Q: The target is a response regulator receiver protein from Nitrosopumilus: MAITAIVAEDDEANLELFSEILELNNVTILSKVVNGKEAVDSFESQRPDIVFLDIMMPDFDGLYALENIRKIDPSAKVVMVTADTSSESEAILEKLQPNAVIHKPYEVSTITHIIEDKLDLKIQSN

The starting antibody Fv, numbered sequentially along each chain, is: VH: QVQLVQSGAEVKKPGASVKVSCKAFGYTFTRYGIHWVRQAPGQGLEWVGWISHNGRSTNYAQKFQGRVTMTRDTSISTAYMELSRLRSDDTAVYYCARGDIGPLTPPIWGQGTMVTVSS VL: DIQMTQSPSSVSASVGDRVTIACRASESIEIYLNWYQQRPGKAPQLLIYAADLLESGVPSRFSGSGSGTDFTLTINSLQPEDFATYYCQQSRDETVTFGGGTKLEIK

Here is the predicted structure of the unmutated complex.
């Protein structure tokens, strides 16, 4: 079965680029959202296999989304996607323990490696 | 330097309204929400509400529902809190604070605005 | 709303003492707990965020601990400038609530 995902990113160009990469790798995107609250609402209604979250989003950030998604489903697979390399963000990520972190700029192989090796999900061949 | 500068002290009679302003400097105003917090003399901190980064969403503490309105004007990087039907127990220092909802963005506070409600 | 209960409401201590302040949430807030210091006549200032991370410029004598519902602020080797009121604050949900505050008085 195809892997399903939700992608949350407030920058339109980044959202579309990341989503296109996932779709080219046979990941079905159920929703594209622009803040952490929309990510939580979409997760609750759609229950994707993976949630990809940018950390820095206005109003409701990706860390808000991570914690609330896990309150809904403690086994949820959540991958953070971030350009932030600050020690503050690293310390918070170490405490919250997302399933993986992708740093921008990223390579496609990093995304597929995380899905298959860290999340133990099988990307289907065309 | 990031800072929030609030309007000056106000003296009001019961039944009036007050509108406090909070002007932002040193950051992209439209990237962050704004909280409002008040403190009565000798008392603790009390959250009044929050307005989203683009002004399209607000969330008010239940105690203030129907009496408070929060707005923002992005052309002048200024947020506002208006409290109506004032009563003596609304006497407090009112703070604005930059912040979103989540653990990552620590708030930056304004200097406070004293609002005194007396007959 | 998530209720925050802070204790004690006041404490008297001497310079050099170790002081602890407790904060309890009515439901789990994971690590979304901030600590503030407020000196008389000033706006509150953030000391600790995410339960135990020190804000930039905060002296290392301040520390936070806890997760879930029970949290502690500790001041090791109390200094004269630490006379202030301390507040905990949850940032877990769409509402914000503060503890009632702890007034720290220097003997």

A: All structures and binding effects here are computed estimates, untested by experiment.

Q: Heavy Ile101 in CDR-H3 rests against target Phe60 and Tyr64 and shares a backbone hydrogen bond with Asp59. What does Ile101Asp do?

A: It is predicted to bind far worse, with no reliable placement on the target. Aspartate probably sacrifices hydrophobic packing while bringing a negative charge near target Asp59.

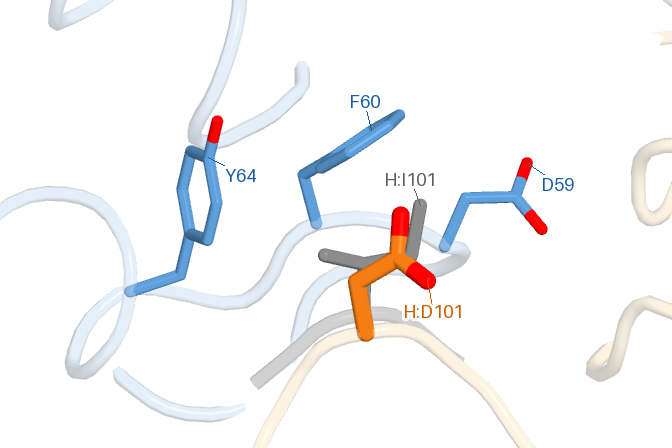
Heavy Ile101Asp, with the old side chain gray, the new one orange, and target Asp59, Phe60 and Tyr64 blue. Dashes in these pictures mark polar contacts in a single prediction; the description keeps to bonds found in a majority of the models.

Q: Light Ile31 in CDR-L1 touches target Lys95. What about Ile31Leu?

A: Predicted binding is essentially unchanged, so isoleucine stays. Leucine keeps that contact and reaches target Leu96, but these similar hydrophobic side chains seem interchangeable here.

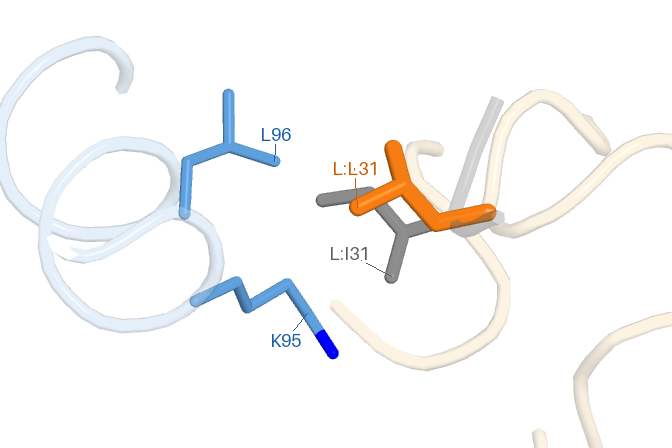
Light Ile31Leu beside target Lys95 and Leu96.

Q: Heavy Gly33 in CDR-H1 only grazes target Asp59. How does Gly33Ser fare?

A: This candidate is predicted to bind better and becomes the baseline. Serine also just grazes Asp59, so its own contact doesn't explain the gain. The effect may be indirect: heavy Ile101 adds a backbone hydrogen bond with target Asp61, and light Tyr32 now meets target Leu63 and Leu96.

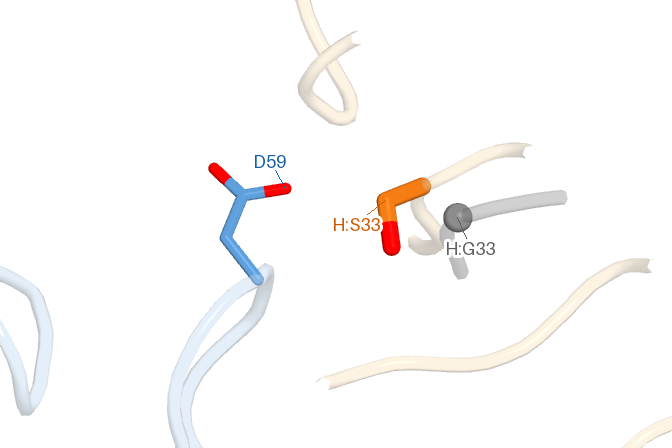
Heavy Gly33Ser beside target Asp59.

Q: Light Arg92 in CDR-L3 hydrogen-bonds to target Asn68 and lies near Lys71, another positive charge. What follows from Arg92Phe?

A: The antibody is predicted to bind worse, and arginine stays. Phenylalanine leans on target Lys71 but cannot form the hydrogen bond, which may outweigh any relief from repulsion.

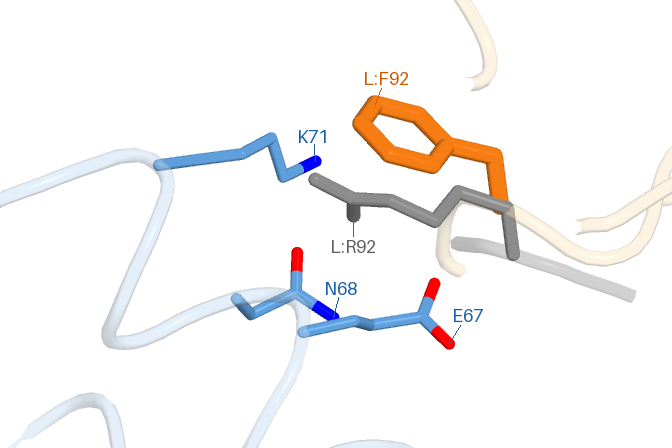
Light Arg92Phe with target Glu67, Asn68 and Lys71.

Q: Heavy Ile101 still touches target Phe60 and Tyr64, with backbone bonds to Asp59 and Asp61. What about Ile101Trp?

A: It is predicted to bind better and is carried forward. Tryptophan preserves those contacts and also presses against target Asp59, while light Glu94 gains a hydrogen bond to target Tyr64. The broad ring probably covers this aromatic patch more fully.

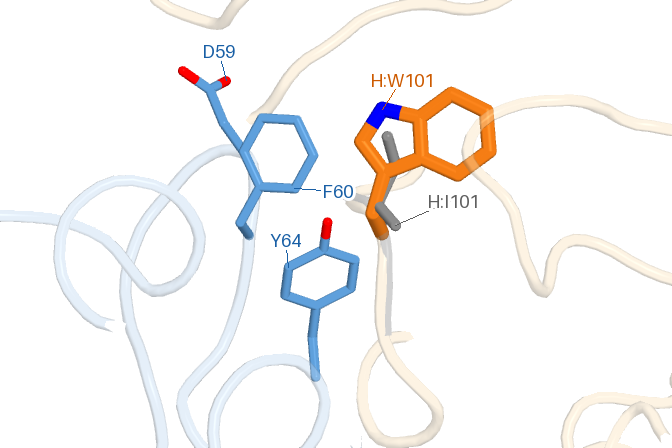
Heavy Ile101Trp with target Asp59, Phe60 and Tyr64.

Q: Light Arg92 remains bonded to target Asn68 and close to Lys71. How does Arg92Gln compare?

A: Modeled binding is about level, so the baseline stands. Glutamine hydrogen-bonds to target Glu67 instead. Taken with the phenylalanine result, this suggests that hydrogen bonding matters more here than charge.

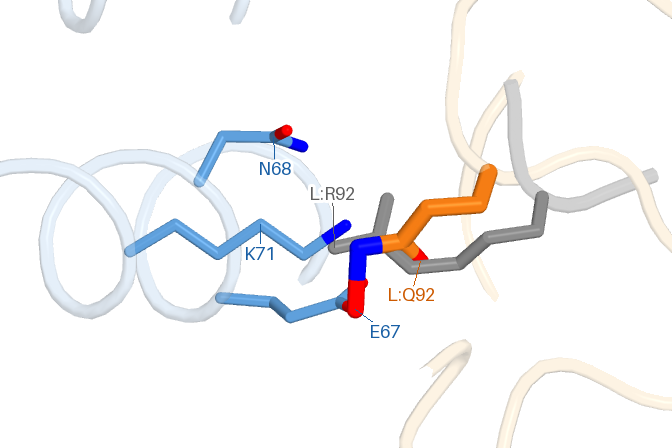
Light Arg92Gln with target Glu67, Asn68 and Lys71.

Q: Heavy His53 in CDR-H2 lies against target Pro58 and Asp59, bonding to the latter through both backbone and side chain. What does His53Met do?

A: The candidate is predicted to bind far worse, and its position on the target is uncertain. Methionine likely cannot reproduce the ring's fit or its hydrogen bond.

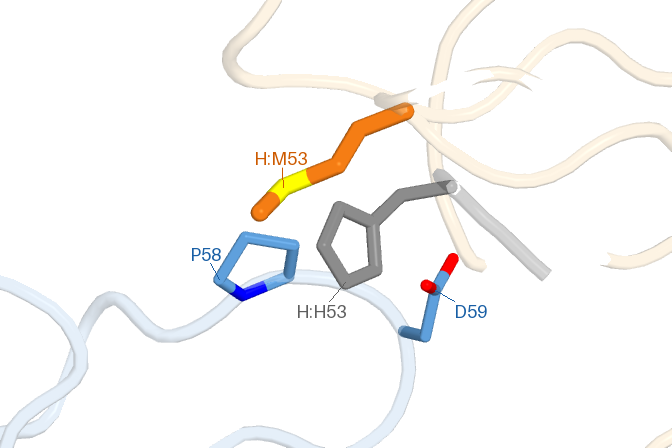
Heavy His53Met beside target Pro58 and Asp59.

Q: Heavy Arg31 forms a salt bridge with target Asp10, and heavy Trp50 covers target Asp59 and Phe60. What happens with Arg31Phe/Trp50Tyr?

A: This version is predicted to bind far worse and is dropped. Phenylalanine trades the salt bridge for contact with target Met56, Met57 and Pro58, while tyrosine hardly reaches Phe60. Lost charge pairing, reduced ring coverage or both could be responsible.

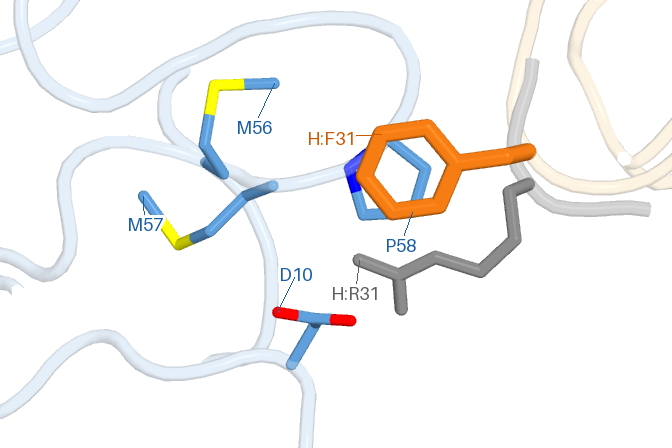
Heavy Arg31Phe with target Asp10, Met56, Met57 and Pro58.

Q: Heavy Pro103 in CDR-H3 sits against target Leu63. And Pro103Val?

A: With valine, the antibody is predicted to bind worse, so proline stays. Valine touches target Leu63 and Ile92, but heavy Leu104, light Ala50 and light Leu53 lose contacts along the target helix bearing Ile92. Proline's rigidity may help position the surrounding interface.

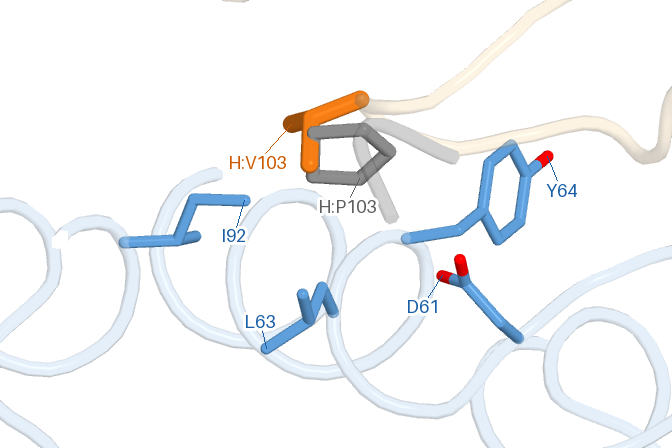
Heavy Pro103Val with target Asp61, Leu63, Tyr64 and Ile92.

Q: Light Ala50 in CDR-L2 contacts target Ile92. What comes of Ala50Lys?

A: It is predicted to bind far worse, and no dependable complex emerges. A long, charged side chain probably fits poorly in this small hydrophobic space.

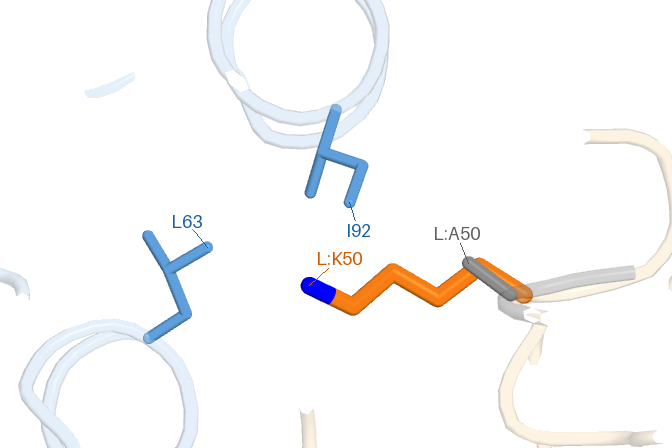
Light Ala50Lys overlaid on the baseline's pose, with target Leu63 and Ile92.

Q: Heavy Gly102 in CDR-H3 just brushes target Asp61 and Tyr64. What about Gly102Val?

A: That candidate is predicted to bind far worse, with its docking unresolved. Glycine may permit a close approach or a backbone turn that branched valine cannot, so sparse contact need not mean spare room.

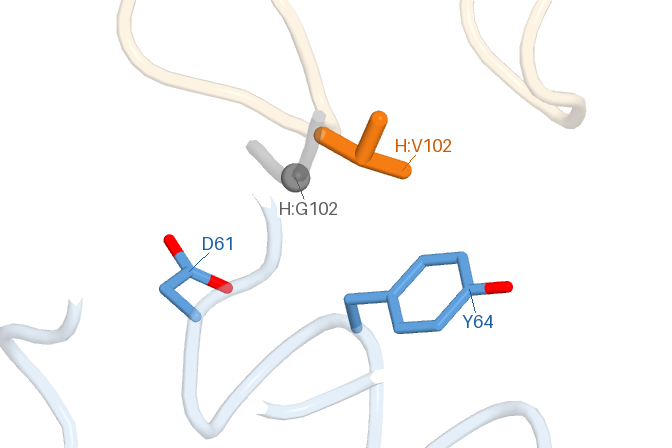
Heavy Gly102Val beside target Asp61 and Tyr64.

Q: Light Glu30 in CDR-L1 lies against target Glu67, which is also negative. How does Glu30Ser fare?

A: It is predicted to bind better, giving a new baseline. Serine hydrogen-bonds to Glu67, plausibly turning repulsion into attraction, although light Arg92 loses its bond to target Asn68.

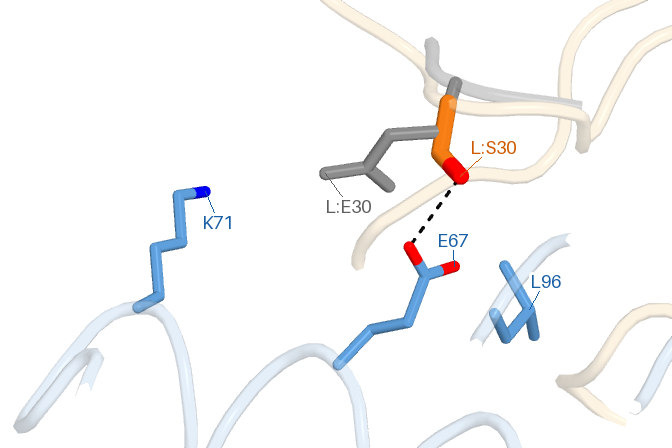
Light Glu30Ser with target Glu67, Lys71 and Leu96.

Q: Heavy Asp100 in CDR-H3 hydrogen-bonds to the backbone of target Asp59, despite their like charges. What does Asp100Tyr do?

A: The result is predicted to bind worse and is set aside. Tyrosine spreads across target Met56 through Asp59, but the hydrogen bond disappears and heavy Leu104 loses contact with target Ile55 and Met56. The added bulk may disturb the loop's seating.

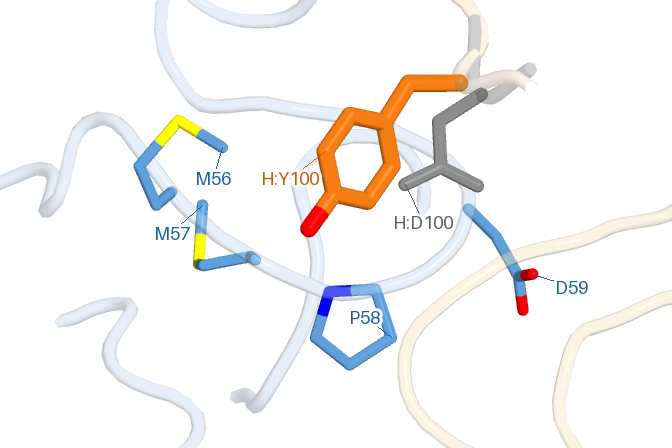
Heavy Asp100Tyr with target Met56, Met57, Pro58 and Asp59.

Q: Heavy Trp101 contacts target Asp59, Phe60 and Tyr64. What if Trp101Ile restores the starting residue?

A: The reverted antibody is predicted to bind far worse, so tryptophan stays. Isoleucine retains the backbone bonds and the contacts with target Phe60 and Tyr64, but no longer packs against Asp59. This supports the idea that the larger ring's coverage matters.

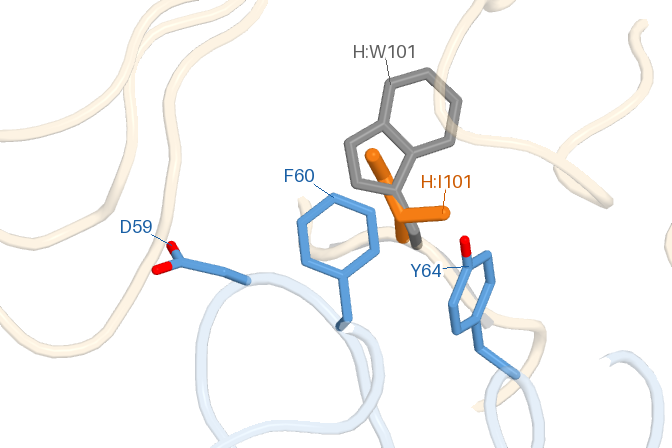
Heavy Trp101Ile with target Asp59, Phe60 and Tyr64.

Q: Heavy His53 still touches target Pro58 and hydrogen-bonds to Asp59. What about His53Leu?

A: It is predicted to bind far worse, without a trustworthy bound arrangement. Like methionine, leucine offers nonpolar bulk where a hydrogen-bonding ring appears to be needed.

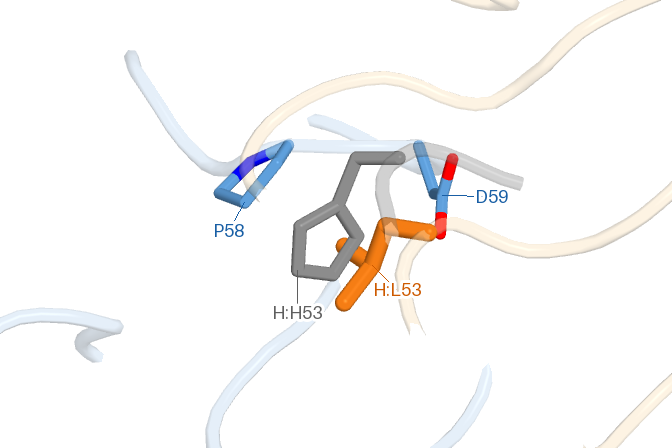
Heavy His53Leu beside target Pro58 and Asp59.

Q: Heavy Pro103 now rests against both target Leu63 and Ile92. What does Pro103Gln do?

A: Proline stays, as this candidate is predicted to bind far worse. Glutamine loses the packing against target Leu63 and only brushes Asp61 and Ile92. Like valine, it lacks proline's rigidity, and its polar side chain probably also suits this hydrophobic patch poorly.

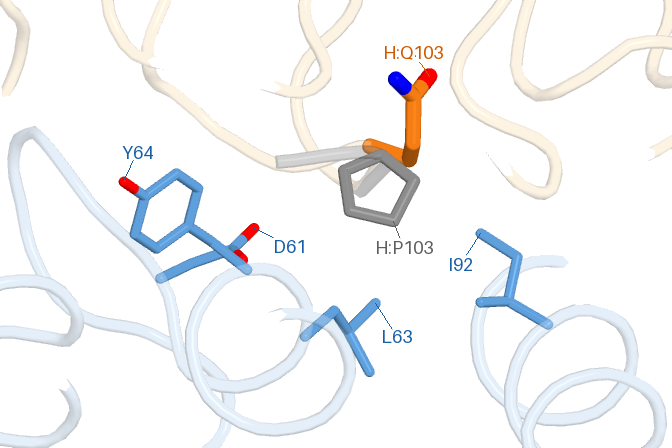
Heavy Pro103Gln with target Asp61, Leu63, Tyr64 and Ile92.

Q: Heavy Asp100 bonds to target Asp59's backbone, while light Tyr32 in CDR-L1 hydrogen-bonds to target Glu67 and Leu63's backbone. How does heavy Asp100Asn/light Tyr32Trp compare?

A: This candidate is predicted to bind better, and both replacements are kept. Asparagine removes a like charge but only skims target Pro58 and Asp59. Tryptophan keeps a hydrogen bond to target Glu67 and lies against Leu63 and Leu96. Elsewhere, light Arg92 regains its bond to target Asn68, and heavy Trp101 loses its packing against target Tyr64. Reduced repulsion and added hydrophobic contact could each help, but their contributions cannot be separated.

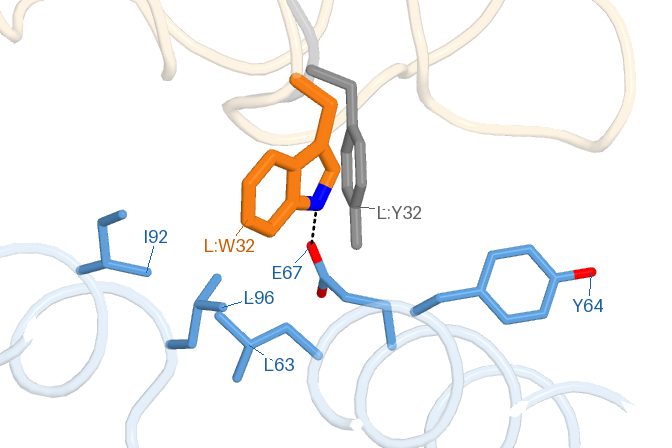
Light Tyr32Trp with target Leu63, Tyr64, Glu67, Ile92 and Leu96.

Q: Which design comes out best overall?

A: The one carrying heavy Gly33Ser/Asp100Asn/Ile101Trp and light Glu30Ser/Tyr32Trp, which has a confidently modeled interface and is predicted to bind far better than the start: VH: QVQLVQSGAEVKKPGASVKVSCKAFGYTFTRYSIHWVRQAPGQGLEWVGWISHNGRSTNYAQKFQGRVTMTRDTSISTAYMELSRLRSDDTAVYYCARGNWGPLTPPIWGQGTMVTVSS VL: DIQMTQSPSSVSASVGDRVTIACRASESISIWLNWYQQRPGKAPQLLIYAADLLESGVPSRFSGSGSGTDFTLTINSLQPEDFATYYCQQSRDETVTFGGGTKLEIK

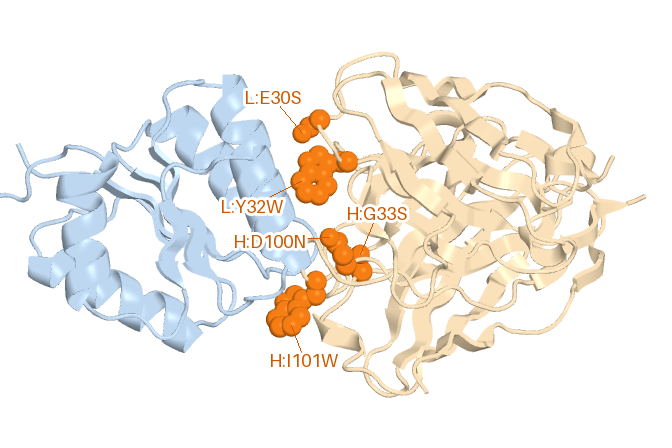
The final complex, with the target pale blue, the antibody pale orange, and side chains that differ from the start as orange spheres.

Q: What does this target want from a binder?

A: Around the target loop from Pro58 to Asp61, the predictions favor rings and hydrogen bonds: histidine at heavy 53, tryptophan at heavy 101 and possibly tryptophan at heavy 50. Heavy Gly102 and Pro103 seem to preserve CDR-H3's shape, while heavy Ser33 may help indirectly.

On the target helices, they favor hydrophobic cover for Leu63, Ile92 and Leu96, supplied by heavy Pro103 and Leu104 and by light Ile31, Trp32 and the small Ala50. Target Glu67 and Asn68 suit hydrogen-bonding partners, such as serine at light 30 and arginine or glutamine at light 92. Light Asp52 and Glu94 form salt bridges with target Lys95 and Lys37, respectively, though no candidate tests their importance.

The predictions argue against acids at heavy 101 or light 30, nonpolar replacements at heavy 53 or light 92, and added bulk at heavy 100, heavy 102 or light 50. Extra contacts seem a poor trade when they cost a hydrogen bond or unsettle neighboring packing.